# A nanobody against a greasy, acid-bordered lipoprotein surface

A surface that mixes hydrophobic side chains with carboxylates poses a double problem: a binder must cover the greasy parts without stripping water from charges that it leaves unpaired. This case concerned such a site on a lipoprotein from Pseudomonadota, and a nanobody (VHH) directed against it. All structures and verdicts on binding were computed predictions, untested by experiment.

Target sequence: MRRMNPLVLVALLALFGCGQAAENLSIDGAEVAGFEKDEQQIFQMVGANDGWSGEWAGDRVELYEFSDHGSVNHEAFEASVQPNNISGWVEMCVVRNLLMLSKGDNACRELERLAE

Starting nanobody: QVQLQESGGGLVQAGGSLRLSCAASGRSFSILFMGWFRQAPGKEREFVAAVGWETGKTYNADSVKGRFTISRDNAKNTVSLQMNSLKPEDTAVYYCAAIVVEYGVPRFALYWGQGTQVTVSS

Backbone model:
């Protein structure tokens, strides 16, 4: 029996990823989807265009909006979710041009839904 | 509690240079970002420059790109701002800012310095 052509597999993966890189999300869009803003953050310090603390799906979160996916500064935040960090952040997720820090494990799923 | 101590402000002629420094001190904290904002009389505070602590990645306001360079010294918990080709429009109080993670604080903690005056005469 012949194996599935690698080109066919690559084409299927390309179809699943095709639209994500082209479309920016927004914090306003997240607000429509259930994010509840609290305080605007000093988002310029992290290289973002906007940023808010708040609540989403019962989790305390901070949500940052960047110019595009390539501008997302997730490496600078990785220390905040390390097991020995005292901040209390348990999860970081990046969906297109948005980065979210969460003190729970529910809000990142909601953010991922925006890209569906 | 984190304290920020600024130094290096003063009076300089247009086209001159200044170097600002800011040291963070305190107990049980880690720096995520440090940077500089400025406020001229009658204006809102504006972003100048910032640096990611672990990555060293820098961010500059468009108005200072090519003239101002931010740098950090991780061992001393110090950020510096080298300001070259200064213009009268750069006259402001410059504030150090730090985003830290701190024991007992449920979110990022933002700290500000007291400010240092920079005056650029024409």
């Amino acid at each position: 029996m012949r194996r599935m052509n690698p080109l066919v597999l690559v084409a299927l993966l390309a179809l699943f990823g095709c639209g994500q890189a082209a479309e920016n999300l927004s914090i306003d869009g997240a607000e429509v989807a259930g994010f509840e803003k609290d305080e605007q953050q000093i988002f310029q310090m992290v290289g973002a265009n906007d940023g808010w603390s708040g609540e989403w799906a019962g989790d305390r979160v901070e949500l940052y909006e960047f110019s595009d996916h390539g501008s997302v500064n997730h490496e600078a935040f990785e220390a905040s979710v390390q097991p020995n960090n005292i901040s209390g952040w348990v999860e970081m997720c990046v969906v297109r041009n948005l980065l979210m820090l969460s003190k729970g494990d529910n809000a990142c799923r909601e953010l991922e839904r925006l890209a569906e | 509690q984190v304290q920020l101590q600024e130094s290096g402000g003063g009076l300089v002629q247009a086209g001159g240079s200044l170097r600002l420094s800011c040291a963070a001190s305190g107990r049980s904290f880690s720096i995520l970002f440090m940077g500089w904002f400025r406020q001229a009389p009658g204006k809102e505070r504006e972003f100048v420059a910032a640096v990611g602590w672990e990555t060293g990645k820098t961010y500059n306001a468009d108005s200072v790109k090519g003239r101002f360079t931010i740098s950090r010294d991780n061992a001393k918990n110090t950020v510096s701002l080298q300001m070259n080709s200064l213009k009268p429009e750069d006259t402001a109080v410059y504030y150090c800012a730090a985003i830290v993670v701190e024991y007992g604080v449920p979110r990022f903690a933002l700290y500000w310095g007291q400010g240092t005056q920079v005056t650029v005469s024409s």

Residues are numbered sequentially along each chain, without an antibody scheme. Each trial altered the reference, meaning the best nanobody so far, and was compared with it.

## CDR1 and CDR2 against the target helices

Trial 1 made F33M+V105Q. Binder Phe33 had lain against target Met45, Val46, Ala76 and Phe77, while Val105 in CDR3 grazed target Ser87. Computed binding fell sharply, and no reliable pose emerged. The damage could not be assigned to either substitution.

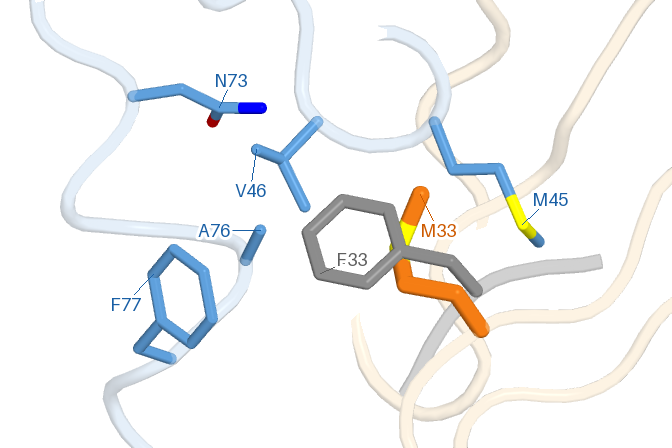
F33M beside target Met45, Val46, Ala76 and Phe77, with the old side chain gray, the new one orange and target residues blue. The close-ups each come from a single predicted structure, whose polar contacts are dashed; a bond that most other predictions lack is treated as absent in the text.

In trial 2, L32F+T55R changed a leucine that brushed target Ala76 and a threonine resting on target Glu75. The pair was far inferior by the score. The complex could not be modelled with confidence, leaving the cause unexplained.

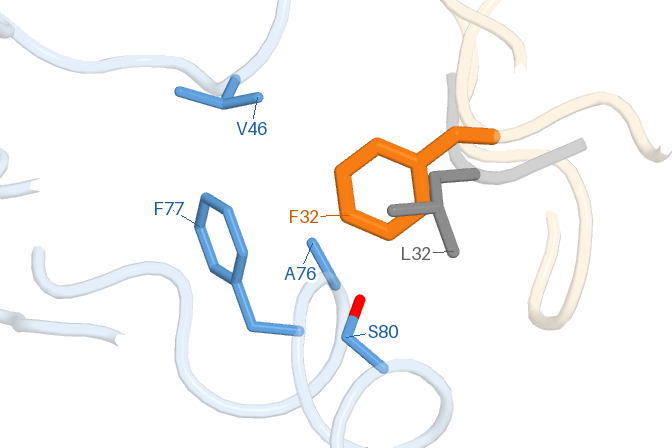
L32F near target Val46, Ala76, Phe77 and Ser80.

Trial 3, G35L, gave a side chain to a glycine in faint contact with target Met45. It was predicted to be strongly deleterious. No dependable pose resulted; leucine may have taken space that the methionine needed.

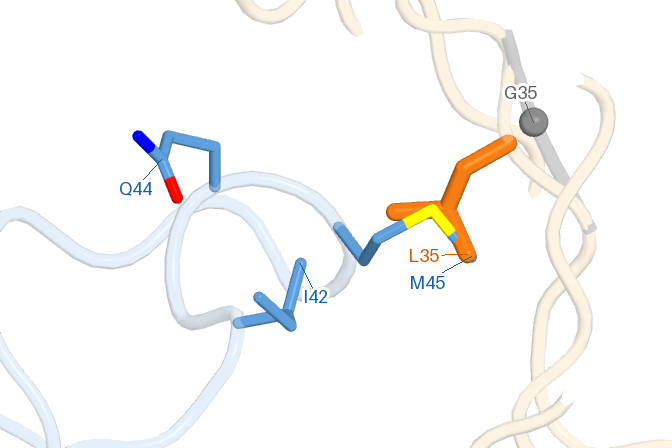
G35L laid onto the earlier pose, with target Ile42, Gln44 and Met45.

## CDR3 and the target strands

Trial 4 made G104D, at a glycine with no lasting target contact. The change was predicted to be neutral and was not kept. The aspartate merely skimmed target Ile86, while binder Arg107 traded its salt bridge with target Glu39 for a backbone hydrogen bond with target Ser87.

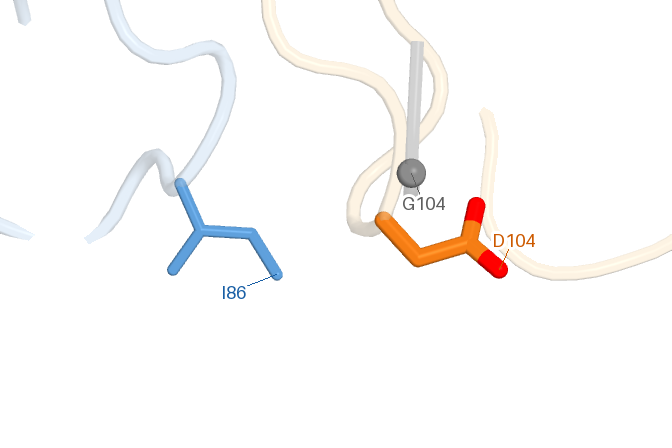
G104D beside target Ile86.

Trial 5, R107F, replaced that arginine, which in the reference paired with target Glu39 but also sat near target Arg60. Computed binding went up, and the variant became the reference. The ring packed against target Arg60, Glu62 and Trp89. Relief of like-charge repulsion, together with this packing, probably outweighed the lost salt bridge.

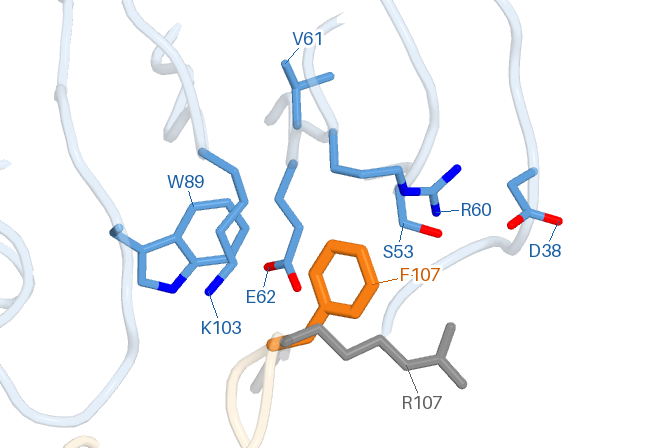
R107F among target Arg60, Glu62, Trp89 and Lys103.

In trial 6, L110Y replaced a leucine lying on target Ile42. It was superior by the score and was carried forward. Tyrosine kept that contact and hydrogen-bonded to target Gln41, Glu62 and Tyr64, while binder Trp112 also settled on the isoleucine. A ring tipped with a hydroxyl appeared to suit this boundary between greasy and polar surface.

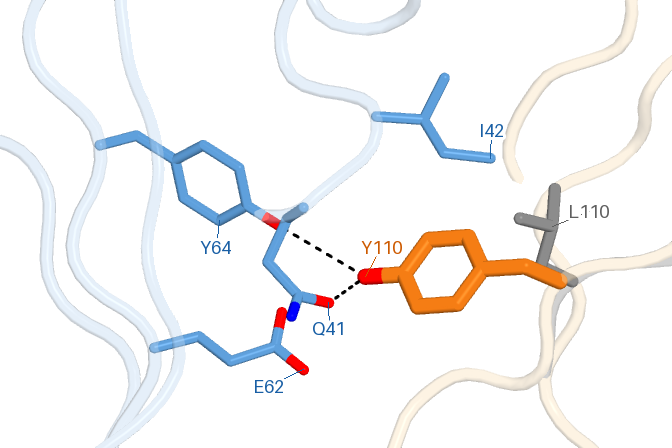
L110Y with target Gln41, Ile42, Glu62 and Tyr64.

## Around target Met45

Trial 7, A50V, enlarged a CDR2 alanine that touched target Met45. Computed binding dropped steeply, with no trustworthy pose. The fit around the methionine was perhaps too close for a branched side chain.

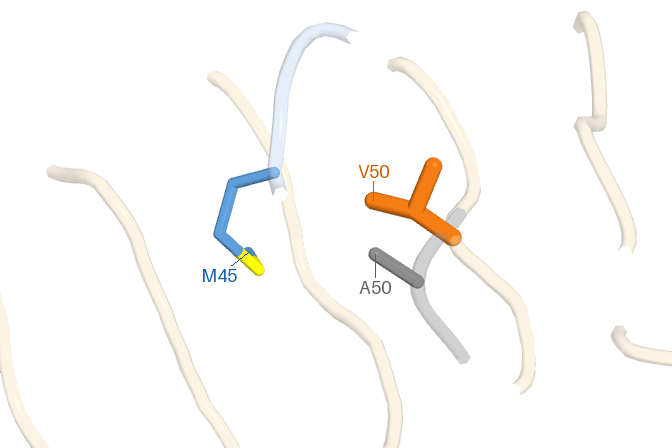
A50V beside target Met45.

Trial 8 combined G35S+A98V+Y110R. The glycine and alanine had lightly touched target Met45, and the tyrosine held the contacts gained in trial 6. The set was predicted to be highly deleterious and gave no credible complex. Crowding of the methionine and loss of the tyrosine were both plausible causes.

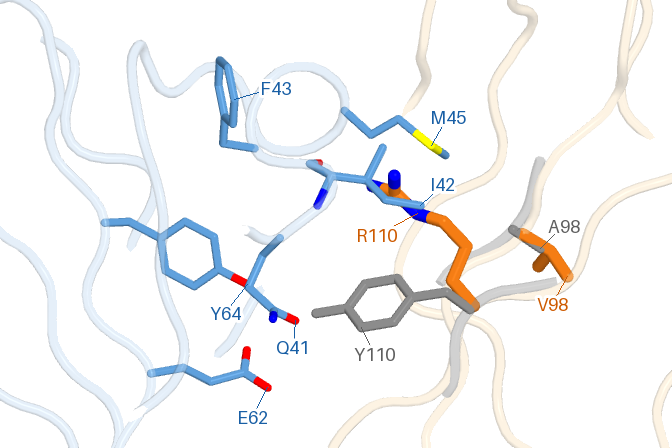
Y110R and A98V laid onto the earlier pose, with target Gln41, Ile42, Met45, Glu62 and Tyr64.

Trial 9 made F33S+P106G, removing the ring that covered target Met45, Val46, Ala76 and Phe77, and a proline whose backbone bonded to target Lys103. The pair was predicted to be beneficial and entered the reference. Serine touched target Met45 and hydrogen-bonded to its backbone, and glycine preserved the lysine bond. Binder Tyr59 also took over from binder Phe47 against the methionine. The large ring was thus dispensable here, although the gain could have come from the new bond, a freer loop or both.

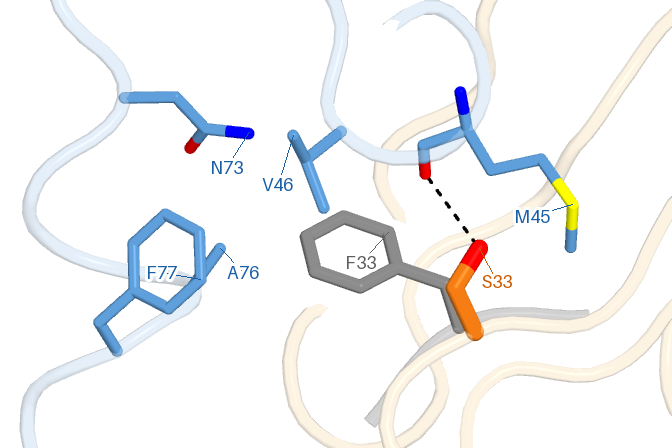
F33S with target Met45, Val46, Ala76 and Phe77.

## Near target Glu62, and the CDR2 edge

Trial 10, F108R, replaced a CDR3 ring nestled among target Glu62, Phe77, Ser80, Trp89 and Leu101. The variant was much inferior by the score. The nanobody adopted a different pose, with the arginine bridging target Glu39 and Glu62 but lying near target Arg60. The new salt bridges apparently did not repay the lost packing.

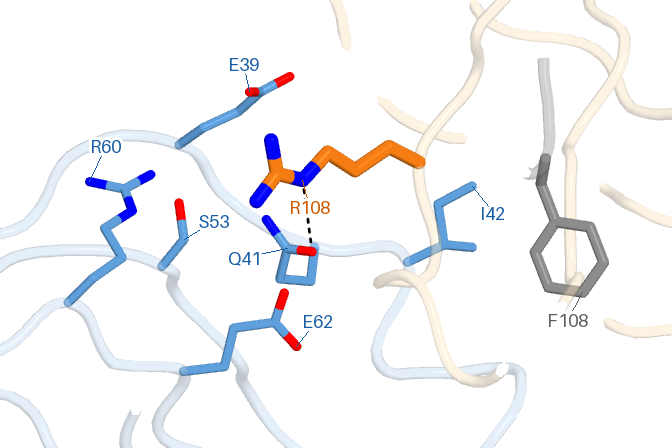
F108R with target Glu39, Gln41, Arg60 and Glu62, the old binder laid onto the new pose.

Trial 11, F107Y+F108R, altered the same ring and its neighbour, which by then lay on target Arg60 and Lys103. Computed binding went far down. The arginine reached target Glu62, Phe77 and Ser80, but the tyrosine only grazed target Ser87, and binder Leu32, Tyr59 and Val101 each lost packing. Two well-seated rings seemed to have been surrendered for too little.

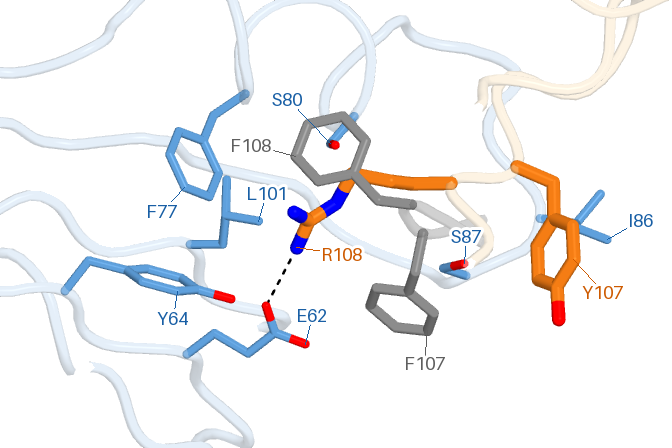
F107Y+F108R with target Glu62, Phe77, Ser80 and Ser87, the old binder laid onto the new pose.

In trial 12, K57D reversed the charge of a CDR2 lysine at the fringe of target Asn73. It was predicted to be deleterious. The aspartate made the same faint contact, so contacts did not explain the result; longer-range repulsion from the acidic target was one possibility.

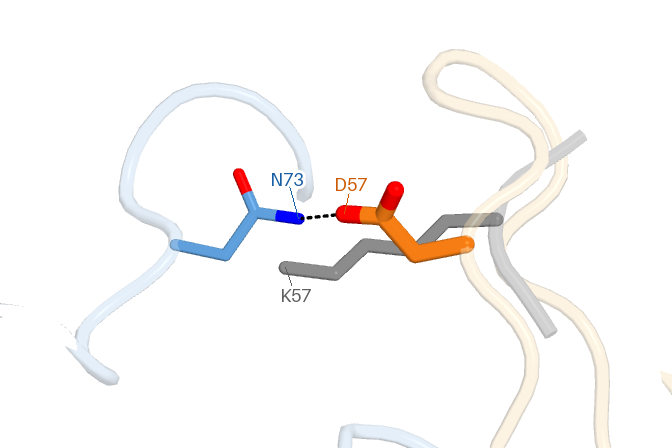
K57D beside target Asn73.

Trial 13 made F107D+F108R, exchanging the ring on target Arg60 and Lys103 and the ring among target Glu62, Phe77 and Trp89. Computed binding rose, and both substitutions were kept. The aspartate hydrogen-bonded to target Ser80, Ser87 and Trp89. The arginine formed a salt bridge with target Glu62, bonded to target Tyr64 and Ser80, and lay on target Phe77. Elsewhere CDR3 gained contacts while the other loops lost some.

The same arginine had scored poorly beside phenylalanine or tyrosine, so its value depended on its neighbour. Aspartate probably anchored the loop and offset the added positive charge.

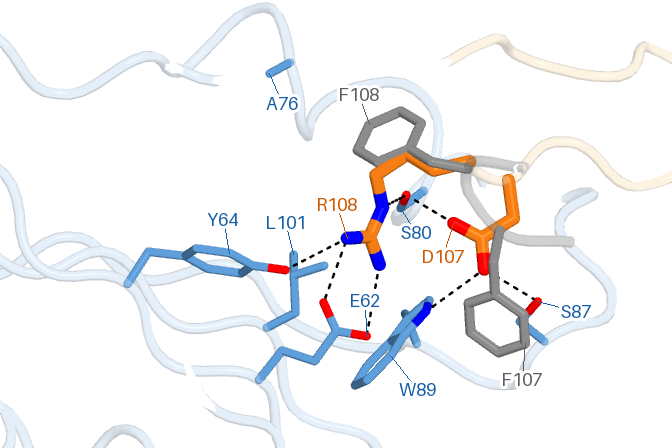
F107D+F108R with target Glu62, Tyr64, Ser80, Ser87 and Trp89, the old binder laid onto the new pose.

Trial 14, Y59V+R108P+Y110F, changed that arginine and two tyrosines. Binder Tyr59 covered target Val46 and Gly47, and binder Tyr110, now without its hydrogen bonds, rested on target Ile42. By the score the variant was greatly inferior, and its pose was uncertain. Proline could not form the salt bridge and may have distorted the loop, but its effect was not isolated.

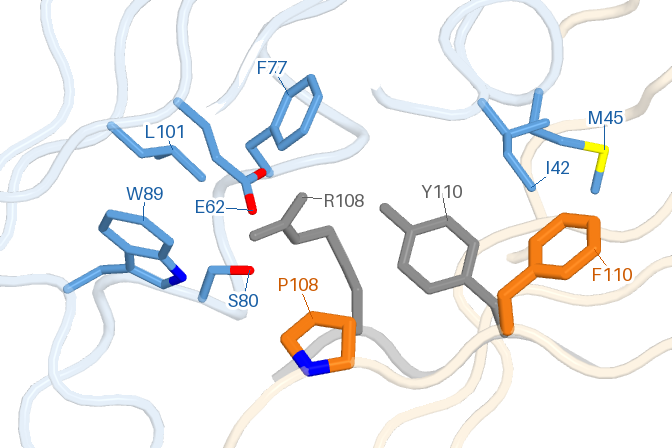
R108P and Y110F with target Ile42, Glu62, Phe77 and Ser80.

## The helix bearing target Glu75, and the surrounding rim

Trial 15, E54R, reversed a CDR2 charge that had no steady partner on the target. Computed binding was essentially unchanged, and the reference stood. Arginine did form a salt bridge with target Glu75, but exposed ion pairs often barely repay the cost of shedding water.

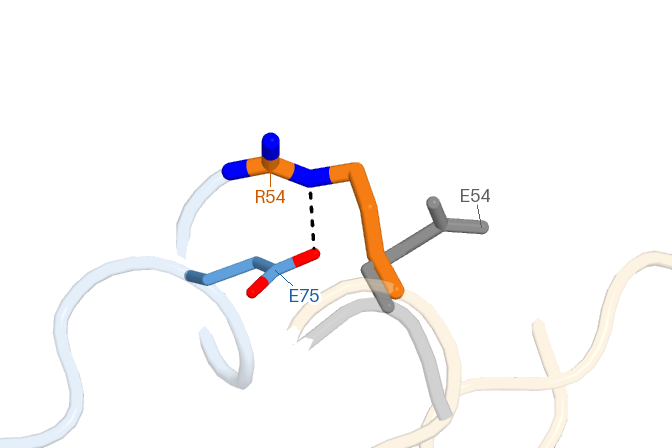
E54R beside target Glu75.

Trial 16 made E54R+T55S+V101F. Neither CDR2 residue had a persistent contact in the reference, and the CDR3 valine lay on target Ala79. The combination was superior by the score and became the reference. The backbones of binder Trp53, Arg54 and Ser55, along with the serine hydroxyl, all bonded to target Glu75. The arginine now paired with target Glu78, and the phenylalanine rested on target Ala79. A loop cradling a carboxylate offered a likely explanation, although the contributions of serine and phenylalanine were not separated.

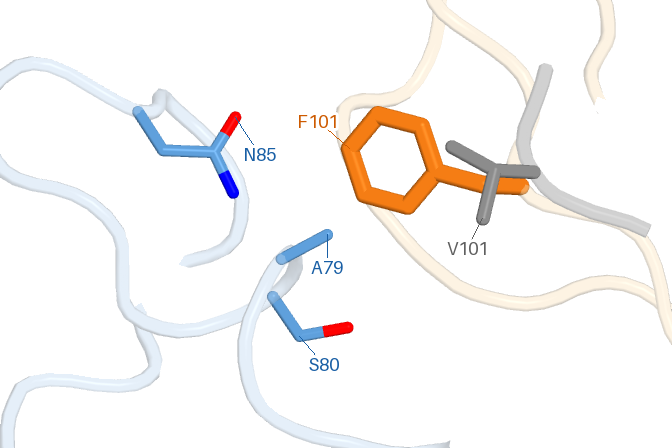
V101F with target Ala79, Ser80 and Asn85.

In trial 17, K57N+Y110V replaced a lysine skimming target Gly70 and Ser71 and the tyrosine on target Ile42. The pair was predicted to be neutral and was not adopted. Asparagine found no stable partner, and valine kept the isoleucine contact, though binder Trp112 lost its own. Hydrophobic contact at binder position 110 seemed by now to suffice.

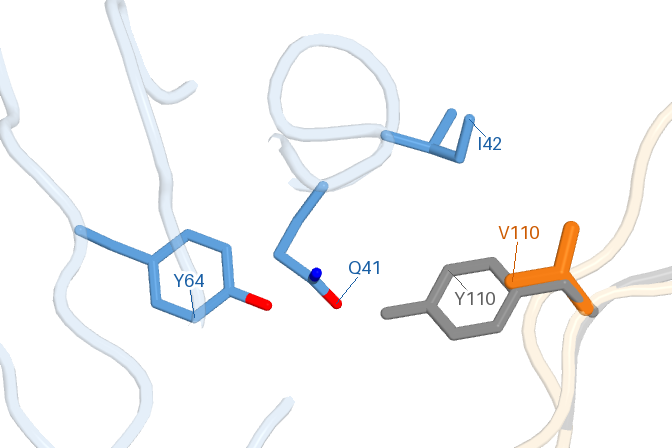
Y110V with target Gln41, Ile42 and Tyr64.

Trial 18, A50F+W53H, altered the alanine on target Met45 and the tryptophan whose backbone bonded to target Glu75. It was predicted to be severely deleterious, and no convincing pose was found. Crowding of the methionine would agree with trial 7, though histidine may have contributed.

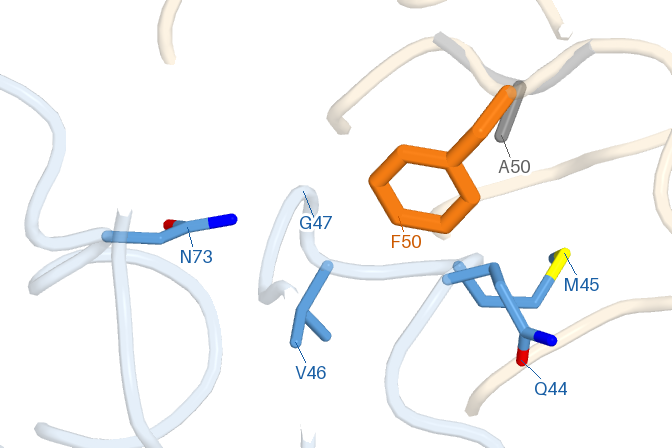
A50F laid onto the earlier pose, with target Gln44, Met45 and Val46.

Trial 19 made G52L+S55G+G106V. Binder Gly52 had brushed target Glu75, the serine had bonded to it, and the backbone of binder Gly106 had bonded to target Asn85. Computed binding went down heavily. The pose shifted, the new residues made marginal contact at most, and those bonds vanished along with the other backbone bonds to target Glu75 and Met45. Bulk in place of glycine may have disturbed either loop.

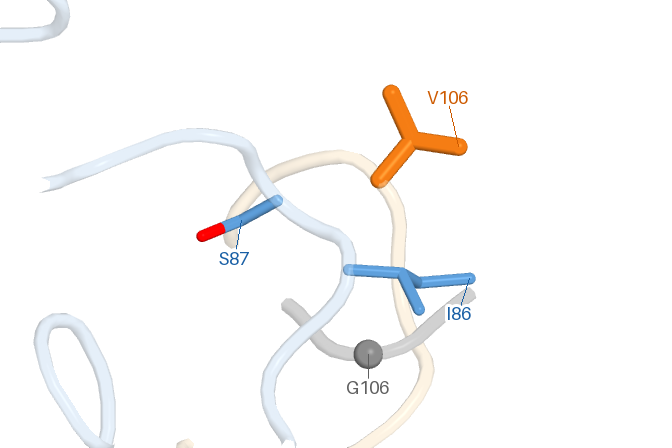
G106V with target Ile86 and Ser87, the old binder laid onto the new pose.

## The interface as a whole

The best design was that of trial 16, far superior to the start by the score and with a confidently predicted interface. It carried F33S+E54R+T55S+V101F+P106G+R107D+F108R+L110Y.

Final nanobody: QVQLQESGGGLVQAGGSLRLSCAASGRSFSILSMGWFRQAPGKEREFVAAVGWRSGKTYNADSVKGRFTISRDNAKNTVSLQMNSLKPEDTAVYYCAAIVFEYGVGDRAYYWGQGTQVTVSS

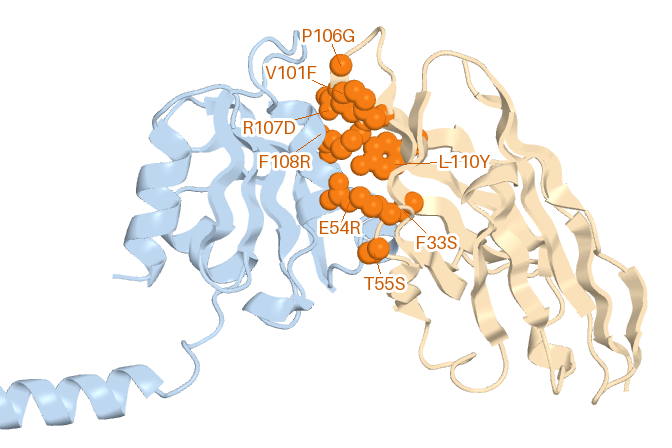
The final complex, with the target pale blue, the binder pale orange and side chains that differ from the start as orange spheres.

The predictions favored a close hydrophobic fit around target Met45 and Ile42, supplied by binder Phe37, Ala50, Ala97, Ile99, Tyr110 and Trp112, with binder Ser33 bonding to the methionine backbone and binder Tyr59 covering target Val46. At the acidic border they favored organised polar partners: binder Arg108 against target Glu62, supported by binder Asp107, and the backbone of binder positions 53 to 55, aided by a serine hydroxyl, around target Glu75.

They disfavored larger side chains at binder positions 35 and 50, aspartate at 57, and arginine at 108 beside an aromatic residue at 107. Less certainly, they also argued against adding bulk at the binder's loop glycines 52 and 106.